The target is a DUF2267 domain-containing protein from Cyanobacteriota.

Target sequence: MAGVTINDSQKDFLEQIMQKANFPDIYDARDTTVVVFRTMRDMMTTEASDRIEAAFSNDGIAKLWRDDNVIVRLLSRLRPPLKIESEVFMRRIAQEASVPKDVTPQGVVIAVFSTVRDELPSDIVKEISGYLPEGIKILWEQL

Starting nanobody (VHH), numbered sequentially along the chain: EVQLVESGGGVVQPGGSLRLSCVASRIDYELDWVAWYRQTPGNQRDWLATIVGDVKNLYADSVKGRFTVSRDNAKNTVYLQMNSLRPEDTALYYCRDGLREYWGQGTLVTVSS

Predicted starting complex, target first:
């Protein structure tokens, strides 16, 4: 947990997610948010992902959306967007996020979605909806 | 393979109430994330409500305040409570597993004088 500085704009965003999903600390919330964002980006083109990154007015949140690992970013440009069902979407988050016992993958997705939507223009929110599988799309659209 | 089974439809007067039920064809299949839809002839299915485990209930604007989704874990049953029914609520009502492509066959609700 030591050694990571979170600026005020990331802090407020991540604290909302922490509280909504009942995470024990902000670093777990950050790491899980990155997993949710990666799962979303895997379903869209690199061009779409870059457009969404640019649409954040908050640079701290844009950095969370952007994958900091250069090798991972290069590899993602080499493959087409994944077509996955809602169950697979949720399973990837449950497996990759190391979600604590008292935190559910559903609660995580709801917390991240409801919080990140407030940070994006309405046309970008509508565009993201088009990439998501039906069950996840309903959450994105109706939260 | 799993099928969902809706029940509880019928004929009611405007302003009346009905409770629809959704169960799985297999007793060992847990209903946790369930969505309700309705369909009128010649139209696509309209999403109405979704229950996401014990975490969240979501409603379309057209039914918010009148419809309530709930789950009885002991009976492994999801309900749609429909109050203040209107003639435009007349439709075939479906439940669906929210994460998978398992649908029911539908239950008919008719609201008429």
């Amino acid at each position: 947990m030591a050694g990571v500085t979170i600026n005020d704009s990331q802090k407020d965003f991540l604290e909302q997610i922490m509280q909504k999903a009942n995470f024990p600390d902000i670093y777990d919330a950050r790491d899980t948010t990155v997993v949710v964002f990666r799962t979303m980006r895997d379903m869209m083109t690199t061009e779409a992902s870059d457009r969404i990154e640019a649409a954040f007015s908050n640079d701290g949140i844009a950095k969370l959306w952007r994958d900091d690992n250069v090798i991972v970013r290069l590899l993602s440009r080499l493959r087409p967007p994944l077509k996955i069902e809602s169950e697979v979407f949720m399973r990837r988050i449950a497996q990759e996020a190391s979600v604590p016992k008292d935190v559910t993958p559903q609660g995580v997705v709801i917390a991240v979605f409801s919080t990140v939507r407030d940070e994006l223009p309405s046309d970008i929110v509508k565009e993201i909806s088009g990439y998501l599988p039906e069950g996840i799309k309903i959450l994105w659209e109706q939260l | 393979e799993v099928q969902l089974v809706e029940s509880g439809g019928g004929v009611v007067q405007p302003g009346g109430s009905l409770r629809l039920s959704c169960v799985a064809s297999r007793i060992d299949y847990e209903l946790d994330w369930v969505a309700w839809y309705r369909q009128t002839p010649g139209n696509q299915r309209d999403w109405l409500a979704t229950i996401v485990g014990d975490v969240k209930n979501l409603y379309a604007d057209s039914v918010k305040g009148r419809f309530t989704v709930s789950r009885d874990n002991a009976k492994n049953t999801v309900y749609l409570q429909m109050n203040s029914l209107r003639p435009e609520d007349t439709a075939l009502y479906y439940c669906r597993d929210g994460l998978r492509e398992y649908w029911g066959q539908g239950t008919l609700v008719t609201v008429s004088s």

Every verdict on binding here comes from a computed assessment of a modelled interface, so neither structures nor outcomes are measured.

## Mutant 1: position 58

What does p.Leu58Thr, in the binder's CDR2, do to the starting design?

Prediction: The substitution is predicted to be very harmful, so the starting design remains the parent, the design on which each new mutant is built. Leu58 rests against the target's Leu139 and Gln142, whereas the mutant cannot be placed reliably on the target. Threonine is probably too short and polar for this patch.

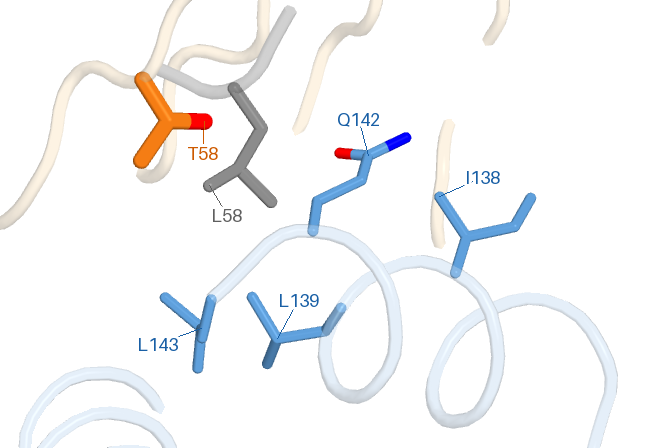
Close-up of p.Leu58Thr, with the old side chain in gray, the new one in orange, and target residues Ile138, Leu139, Gln142 and Leu143 in blue. Here and below, any dashes link polar atoms that lie close in one sampled model; the text goes by what most predictions agree on, which may be fewer bonds.

## Mutant 2: position 33

How does the binder fare with p.Trp33Leu in CDR1?

Prediction: The predicted effect is strongly negative. Trp33 spans the target's Met90, Gln106 and Leu139, while leucine reaches only Leu139. Despite some new contacts elsewhere, the binder's Tyr37, Trp47 and Leu58 lose their links to the target's Glu134, Ile138 and Leu139, respectively. The broad indole ring may help seat the whole interface.

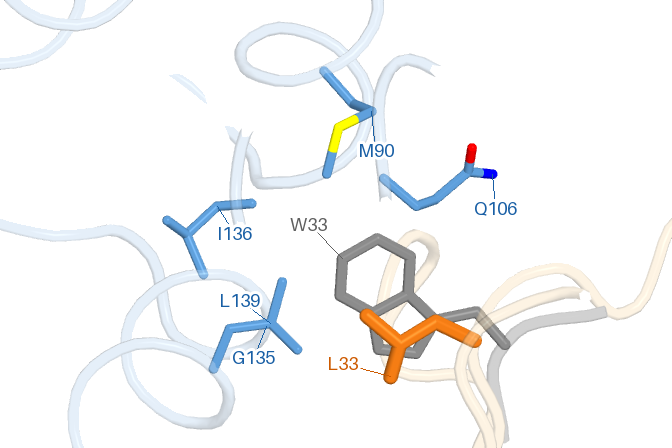
The site of p.Trp33Leu, with target residues including Met90, Gln106 and Leu139.

## Mutant 3: position 52

What follows when p.Val52Met lengthens a CDR2 side chain?

Prediction: This is predicted to be highly deleterious. Valine touches the target's Gln106, and methionine lies against its Ile110 and Leu139 instead. Meanwhile the binder's Lys56 leaves target Leu143, and its Leu58 leaves target Leu139 and Gln142. The longer side chain seems to gain hydrophobic contact at its neighbors' expense.

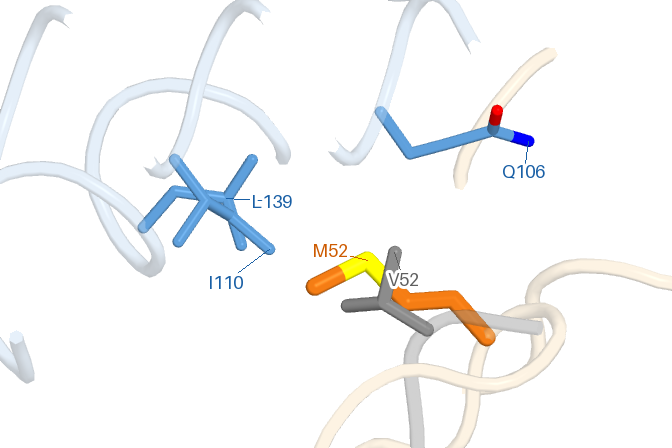
A view of p.Val52Met beside the target's Gln106, Ile110 and Leu139.

## Mutant 4: position 33

What comes of exchanging aromatic rings in CDR1 with p.Trp33Phe?

Prediction: The exchange is predicted to be harmful. Phenylalanine keeps the target's Gln106 and Leu139 but loses Met90. The binder's Leu99 picks up that methionine and its Val55 meets target Gly107, which apparently does not make up for the smaller ring.

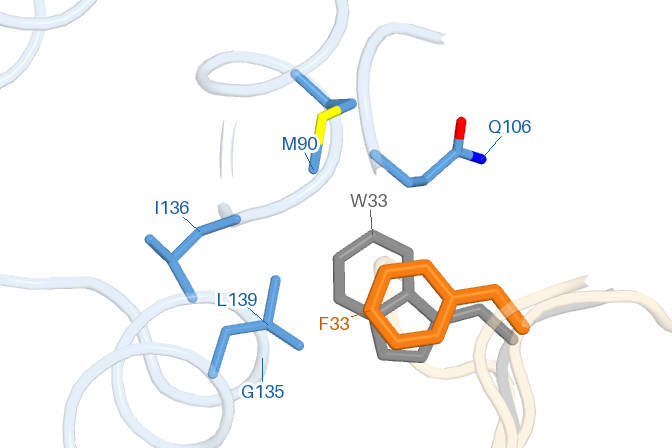
The substitution p.Trp33Phe among target residues including Met90, Gln106 and Leu139.

## Mutant 5: position 99

How does adding a charge to CDR3 with p.Leu99Arg turn out?

Prediction: It is predicted to be beneficial, and this mutant becomes the parent. Like leucine, arginine lies against the target's Ser86 and Glu87, with a hydrogen bond between its backbone and that of Glu87. These unchanged contacts do not explain the gain. A general attraction to the target's acidic Glu85 and Glu87 is plausible, although no new salt bridge appears.

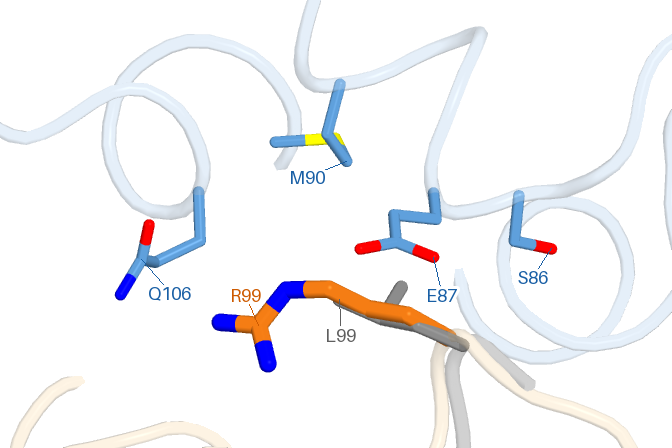
Close-up of p.Leu99Arg with the target's Ser86, Glu87, Met90 and Gln106.

## Mutant 6: position 33

With Arg99 now in the binder, what does p.Trp33His do in CDR1?

Prediction: Histidine is predicted to be very harmful. No dependable model of the complex emerges. A small, polar ring is probably a poor replacement for tryptophan against the target's hydrophobic Met90 and Leu139.

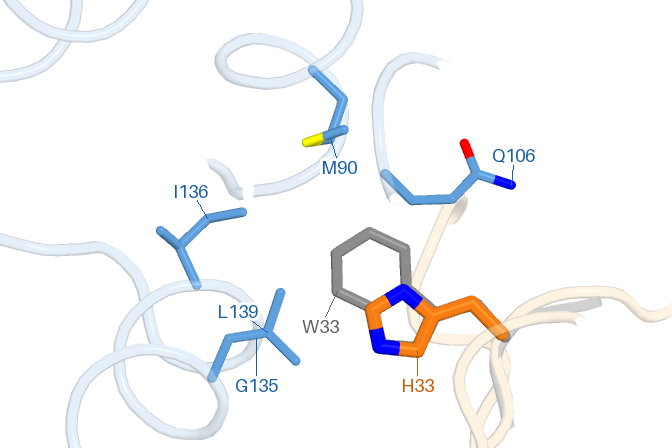
The p.Trp33His mutant laid onto the parent's pose, with target residues including Met90, Gln106 and Leu139.

## Mutant 7: position 98

What is the effect of the methyl group that p.Gly98Ala adds to CDR3?

Prediction: Its predicted effect is sharply negative. Gly98 only grazes the target's Ser86 and Gly135, yet with alanine the binder's placement becomes uncertain. Alanine may cost the loop some of glycine's backbone freedom while offering little contact in return.

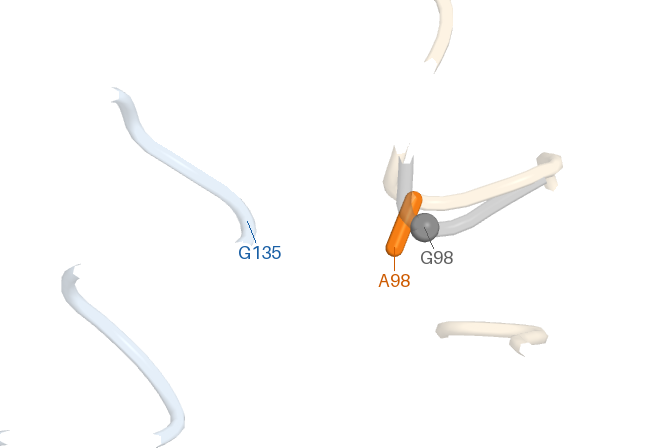
The p.Gly98Ala mutant superimposed on the parent's pose, near target Gly135.

## Mutant 8: position 58

How does CDR2 respond to p.Leu58Met, one hydrophobic residue for another?

Prediction: The substitution is predicted to be strongly deleterious. Methionine meets the target's Leu139 and Gln142 just as leucine does, and the binder's Trp33 adds contact with target Gly135, so the contacts leave the result unexplained. Together with the threonine mutant, this suggests that leucine's particular shape matters.

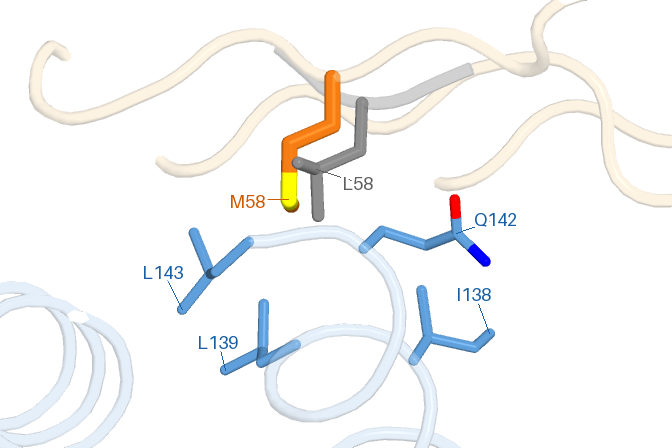
A view of p.Leu58Met with the target's Ile138, Leu139, Gln142 and Leu143.

## Mutant 9: position 59

What happens when p.Tyr59Asp puts an acid in CDR2?

Prediction: A large negative effect is predicted. Tyr59 has only glancing contact with the target's Gln142, but the mutant yields no convincing bound arrangement. So slight a contact hardly accounts for this, and the ring may instead support the nanobody's own structure.

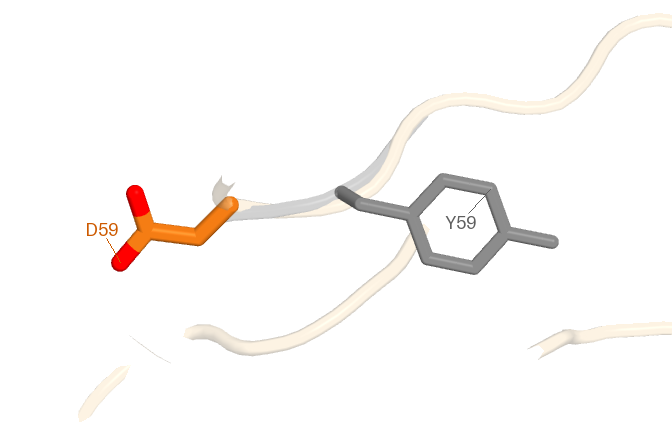
The p.Tyr59Asp mutant laid onto the parent's pose, with no target residue close enough to draw.

## Mutant 10: position 32

How does p.Asp32Gln, an acid turned into a longer amide in CDR1, compare with the parent?

Prediction: It is predicted to be very harmful. In the parent, Asp32 forms a hydrogen bond with the target's Gln106, while the mutant has no trustworthy docked position. Glutamine can also form hydrogen bonds, so aspartate's length or charge may be what counts.

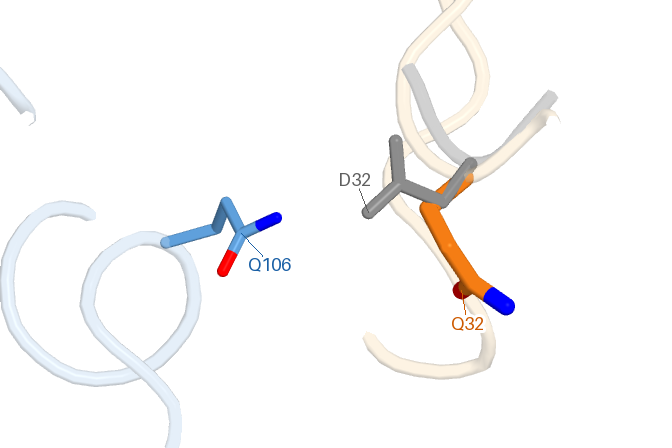
Close-up of p.Asp32Gln beside target Gln106.

## Mutant 11: position 100

What does the CDR3 substitution p.Arg100Ile bring?

Prediction: Isoleucine is predicted to be highly deleterious. Arg100 lies along the target's Glu87 and forms a salt bridge with it, whereas isoleucine finds no lasting partner. The binder's Glu101 also ends up near the like-charged target Glu85. This acidic stretch of the target appears to favor a positive side chain here.

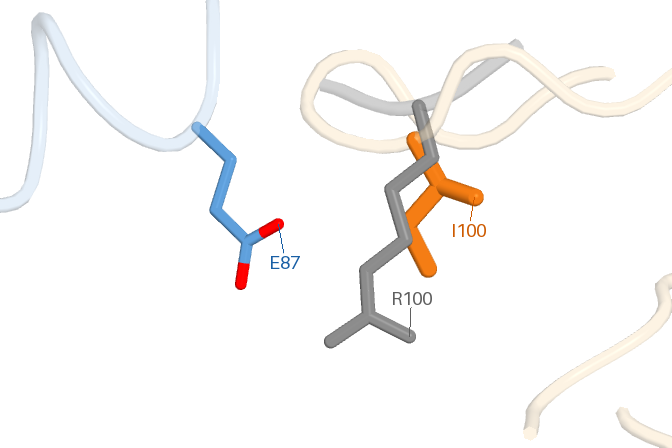
The site of p.Arg100Ile, with target Glu87.

## Mutant 12: position 33

How does p.Trp33Phe in CDR1 behave in a parent that carries Arg99?

Prediction: Here the predicted effect is strongly negative. Phenylalanine keeps the target's Met90 and Leu139 but gives up Gln106, and the binder's Arg100 no longer nestles against target Glu87. In both backgrounds the smaller ring covers only part of tryptophan's footprint, a likely reason for both losses.

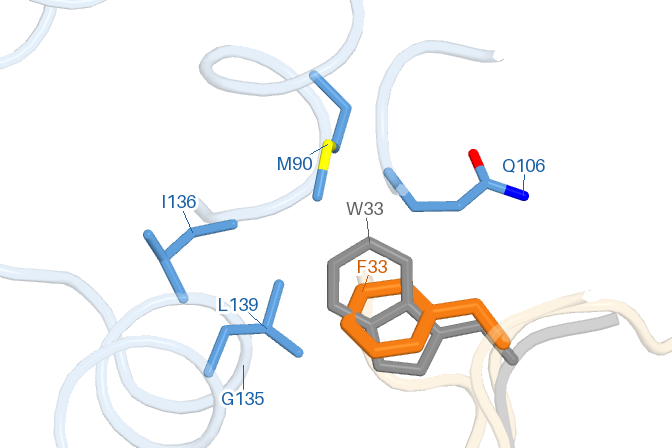
Close-up of p.Trp33Phe with target residues including Met90, Gln106 and Leu139.

## Mutant 13: position 101

What results when p.Glu101Ala removes a negative charge from CDR3?

Prediction: The removal is predicted to be very harmful. Glu101 sits near the target's Glu134, so alanine might be expected to relieve repulsion, yet the complex can no longer be modelled with confidence. The contacts offer no explanation, though the glutamate may help shape the loop.

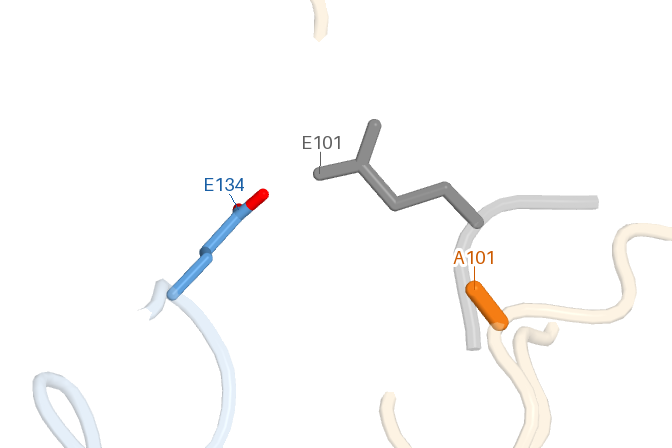
The p.Glu101Ala mutant overlaid on the parent's pose, beside target Glu134.

## Mutant 14: position 99

Where does p.Arg99His in CDR3 leave the design?

Prediction: This substitution is predicted to be severely deleterious. Arg99 contacts the target's Ser86 and Glu87 and bonds to the Glu87 backbone, but the histidine mutant settles into no reliable position. Since leucine makes the same contacts without a charge, histidine's rigid, polar ring may be part of the problem.

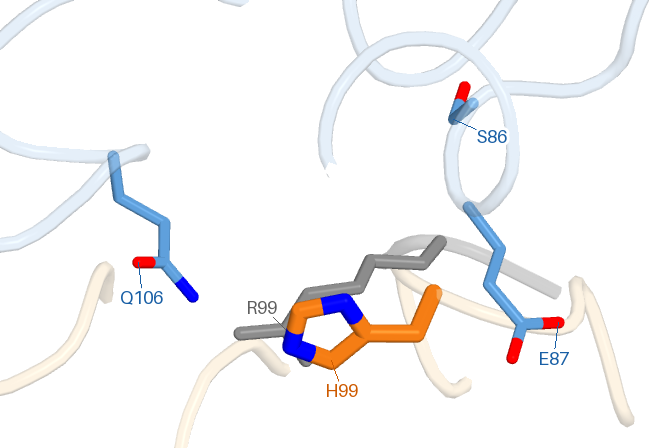
A view of p.Arg99His with the target's Ser86, Glu87 and Gln106.

## Mutant 15: position 98

What does p.Gly98Ile do in CDR3?

Prediction: The predicted effect is strongly negative. Glycine brushes the target's Ser86 and Gly135, and with isoleucine no credible complex is found. Isoleucine branches right beside the backbone, which may crowd the loop or restrict its shape.

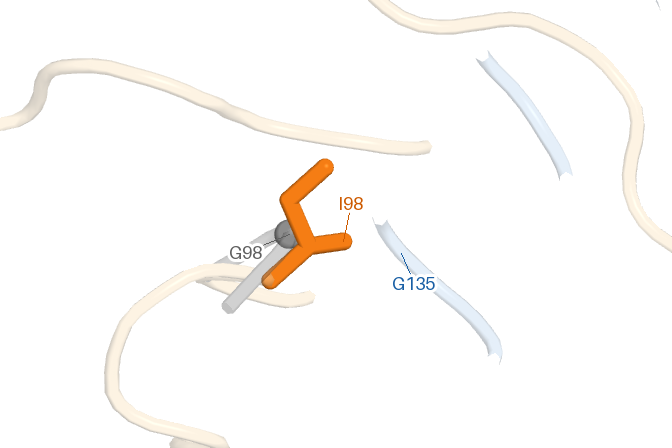
The p.Gly98Ile mutant laid onto the parent's pose, near target Gly135.

## Mutant 16: position 98

What does p.Gly98Leu do at the same CDR3 site?

Prediction: Leucine is predicted to be helpful, and the new parent carries both Leu98 and Arg99. Where glycine hardly meets the target, leucine sits against its Glu134, Gly135 and Ile138. The binder's Trp33 gains target Ser86 and Gly135 while losing Gln106, and its Arg96 settles against Glu134. In CDR2, Val52 and Lys56 let go of the target's Ile110 and Leu143, respectively.

Leucine reaches farther than alanine and branches one carbon farther out than isoleucine. That may let it cover the target helix without crowding its own backbone.

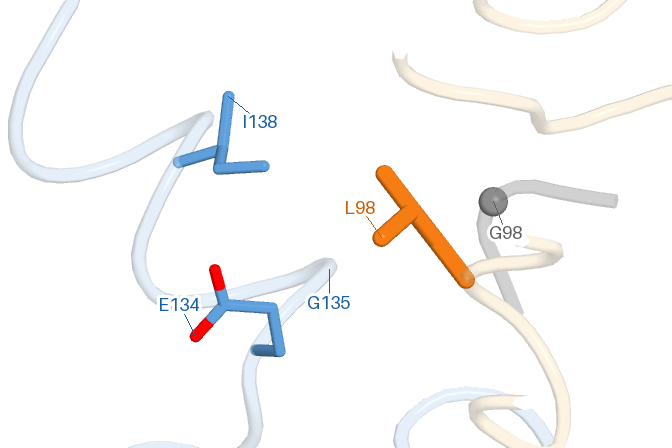
Close-up of p.Gly98Leu with the target's Glu134, Gly135 and Ile138.

## Mutant 17: position 98

How does the new parent take p.Leu98Ser in CDR3?

Prediction: Serine is predicted to be very harmful. It merely skims the target's Ser86 and Gly135, giving up leucine's fit against Glu134, Gly135 and Ile138. The binder's Trp33 also loses target Ser86, and its Glu101 loses a hydrogen bond to the backbone of target Glu134. A small, polar side chain seems unable to fill this space.

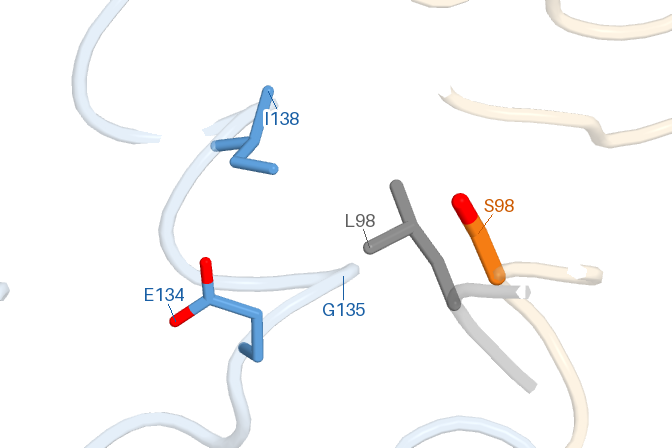
The site of p.Leu98Ser, with the target's Glu134, Gly135 and Ile138.

## Mutant 18: position 99

What happens when p.Arg99Leu restores the original residue beside Leu98 in CDR3?

Prediction: The reversion is predicted to be deleterious, so Arg99 stays. Leucine touches the target's Ser86 but lacks arginine's backbone hydrogen bond to Glu87. The binder's Asp32 gains a hydrogen bond to target Gln106, but its Trp33 leaves Ser86, and target Glu134 loses its hydrogen bond with binder Tyr37 and its snug fit with binder Arg96. Arginine comes out ahead in both backgrounds, consistent with a benefit from positive charge.

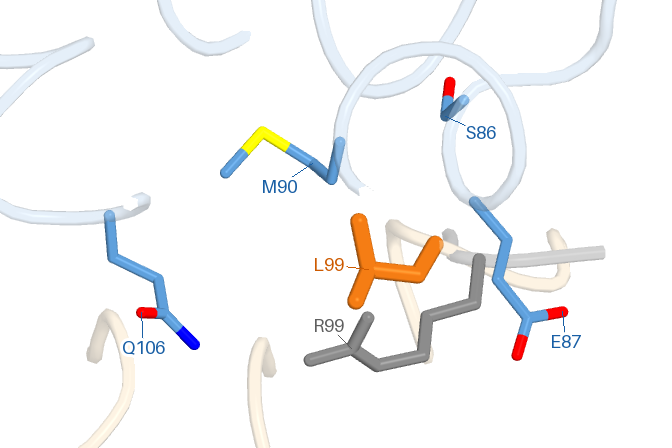
A view of p.Arg99Leu with the target's Ser86, Glu87, Met90 and Gln106.

## What the target wants

The best design overall is p.Gly98Leu + p.Leu99Arg, which is predicted to improve on the start and has a confidently modelled interface.

Final sequence: EVQLVESGGGVVQPGGSLRLSCVASRIDYELDWVAWYRQTPGNQRDWLATIVGDVKNLYADSVKGRFTVSRDNAKNTVYLQMNSLRPEDTALYYCRDLRREYWGQGTLVTVSS

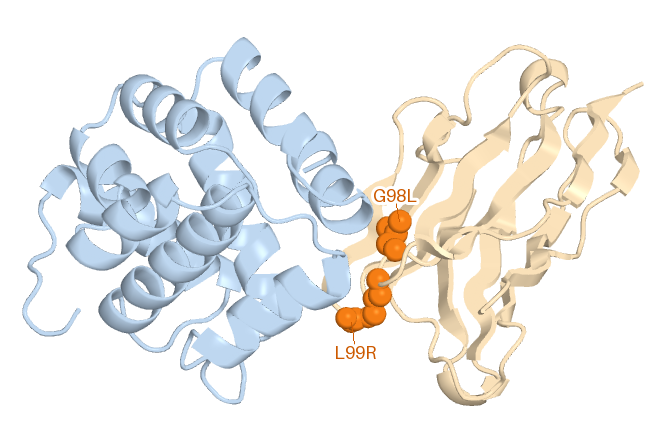
The whole final complex, with the target in pale blue, the binder in pale orange, and the side chains from p.Gly98Leu + p.Leu99Arg as orange spheres.

The predictions favor a hydrophobic center with closely matched shapes. The binder's Trp33 covers the target's Ser86, Met90, Gly135, Ile136 and Leu139, and every smaller replacement tried does worse. Leucine is preferred at binder position 58, against target Leu139 and Gln142, and at position 98, against target Glu134, Gly135 and Ile138. Around them, the binder's Trp47 meets target Ile138 and Gln142, its Val52 meets Gln106, and its Val55 and Lys56 meet Ile110.

They also favor positive or hydrogen-bonding partners for the target's acids. The binder's Arg99 bonds backbone to backbone with target Glu87, and its Arg100 forms a salt bridge, now with target Glu85. Target Glu134 engages the binder's Tyr37 and Arg96, neither tested by substitution, and its backbone bonds to binder Glu101.

In the binder, the predictions argue against shrinking Trp33, putting methionine at 52 or 58 or threonine at 58, using alanine, serine or isoleucine at 98, and giving up arginine at 99 or 100. They also favor keeping Asp32, Tyr59 and Glu101, each tested with only one substitution, which suggests that a residue with faint or seemingly unfavorable contacts can still matter.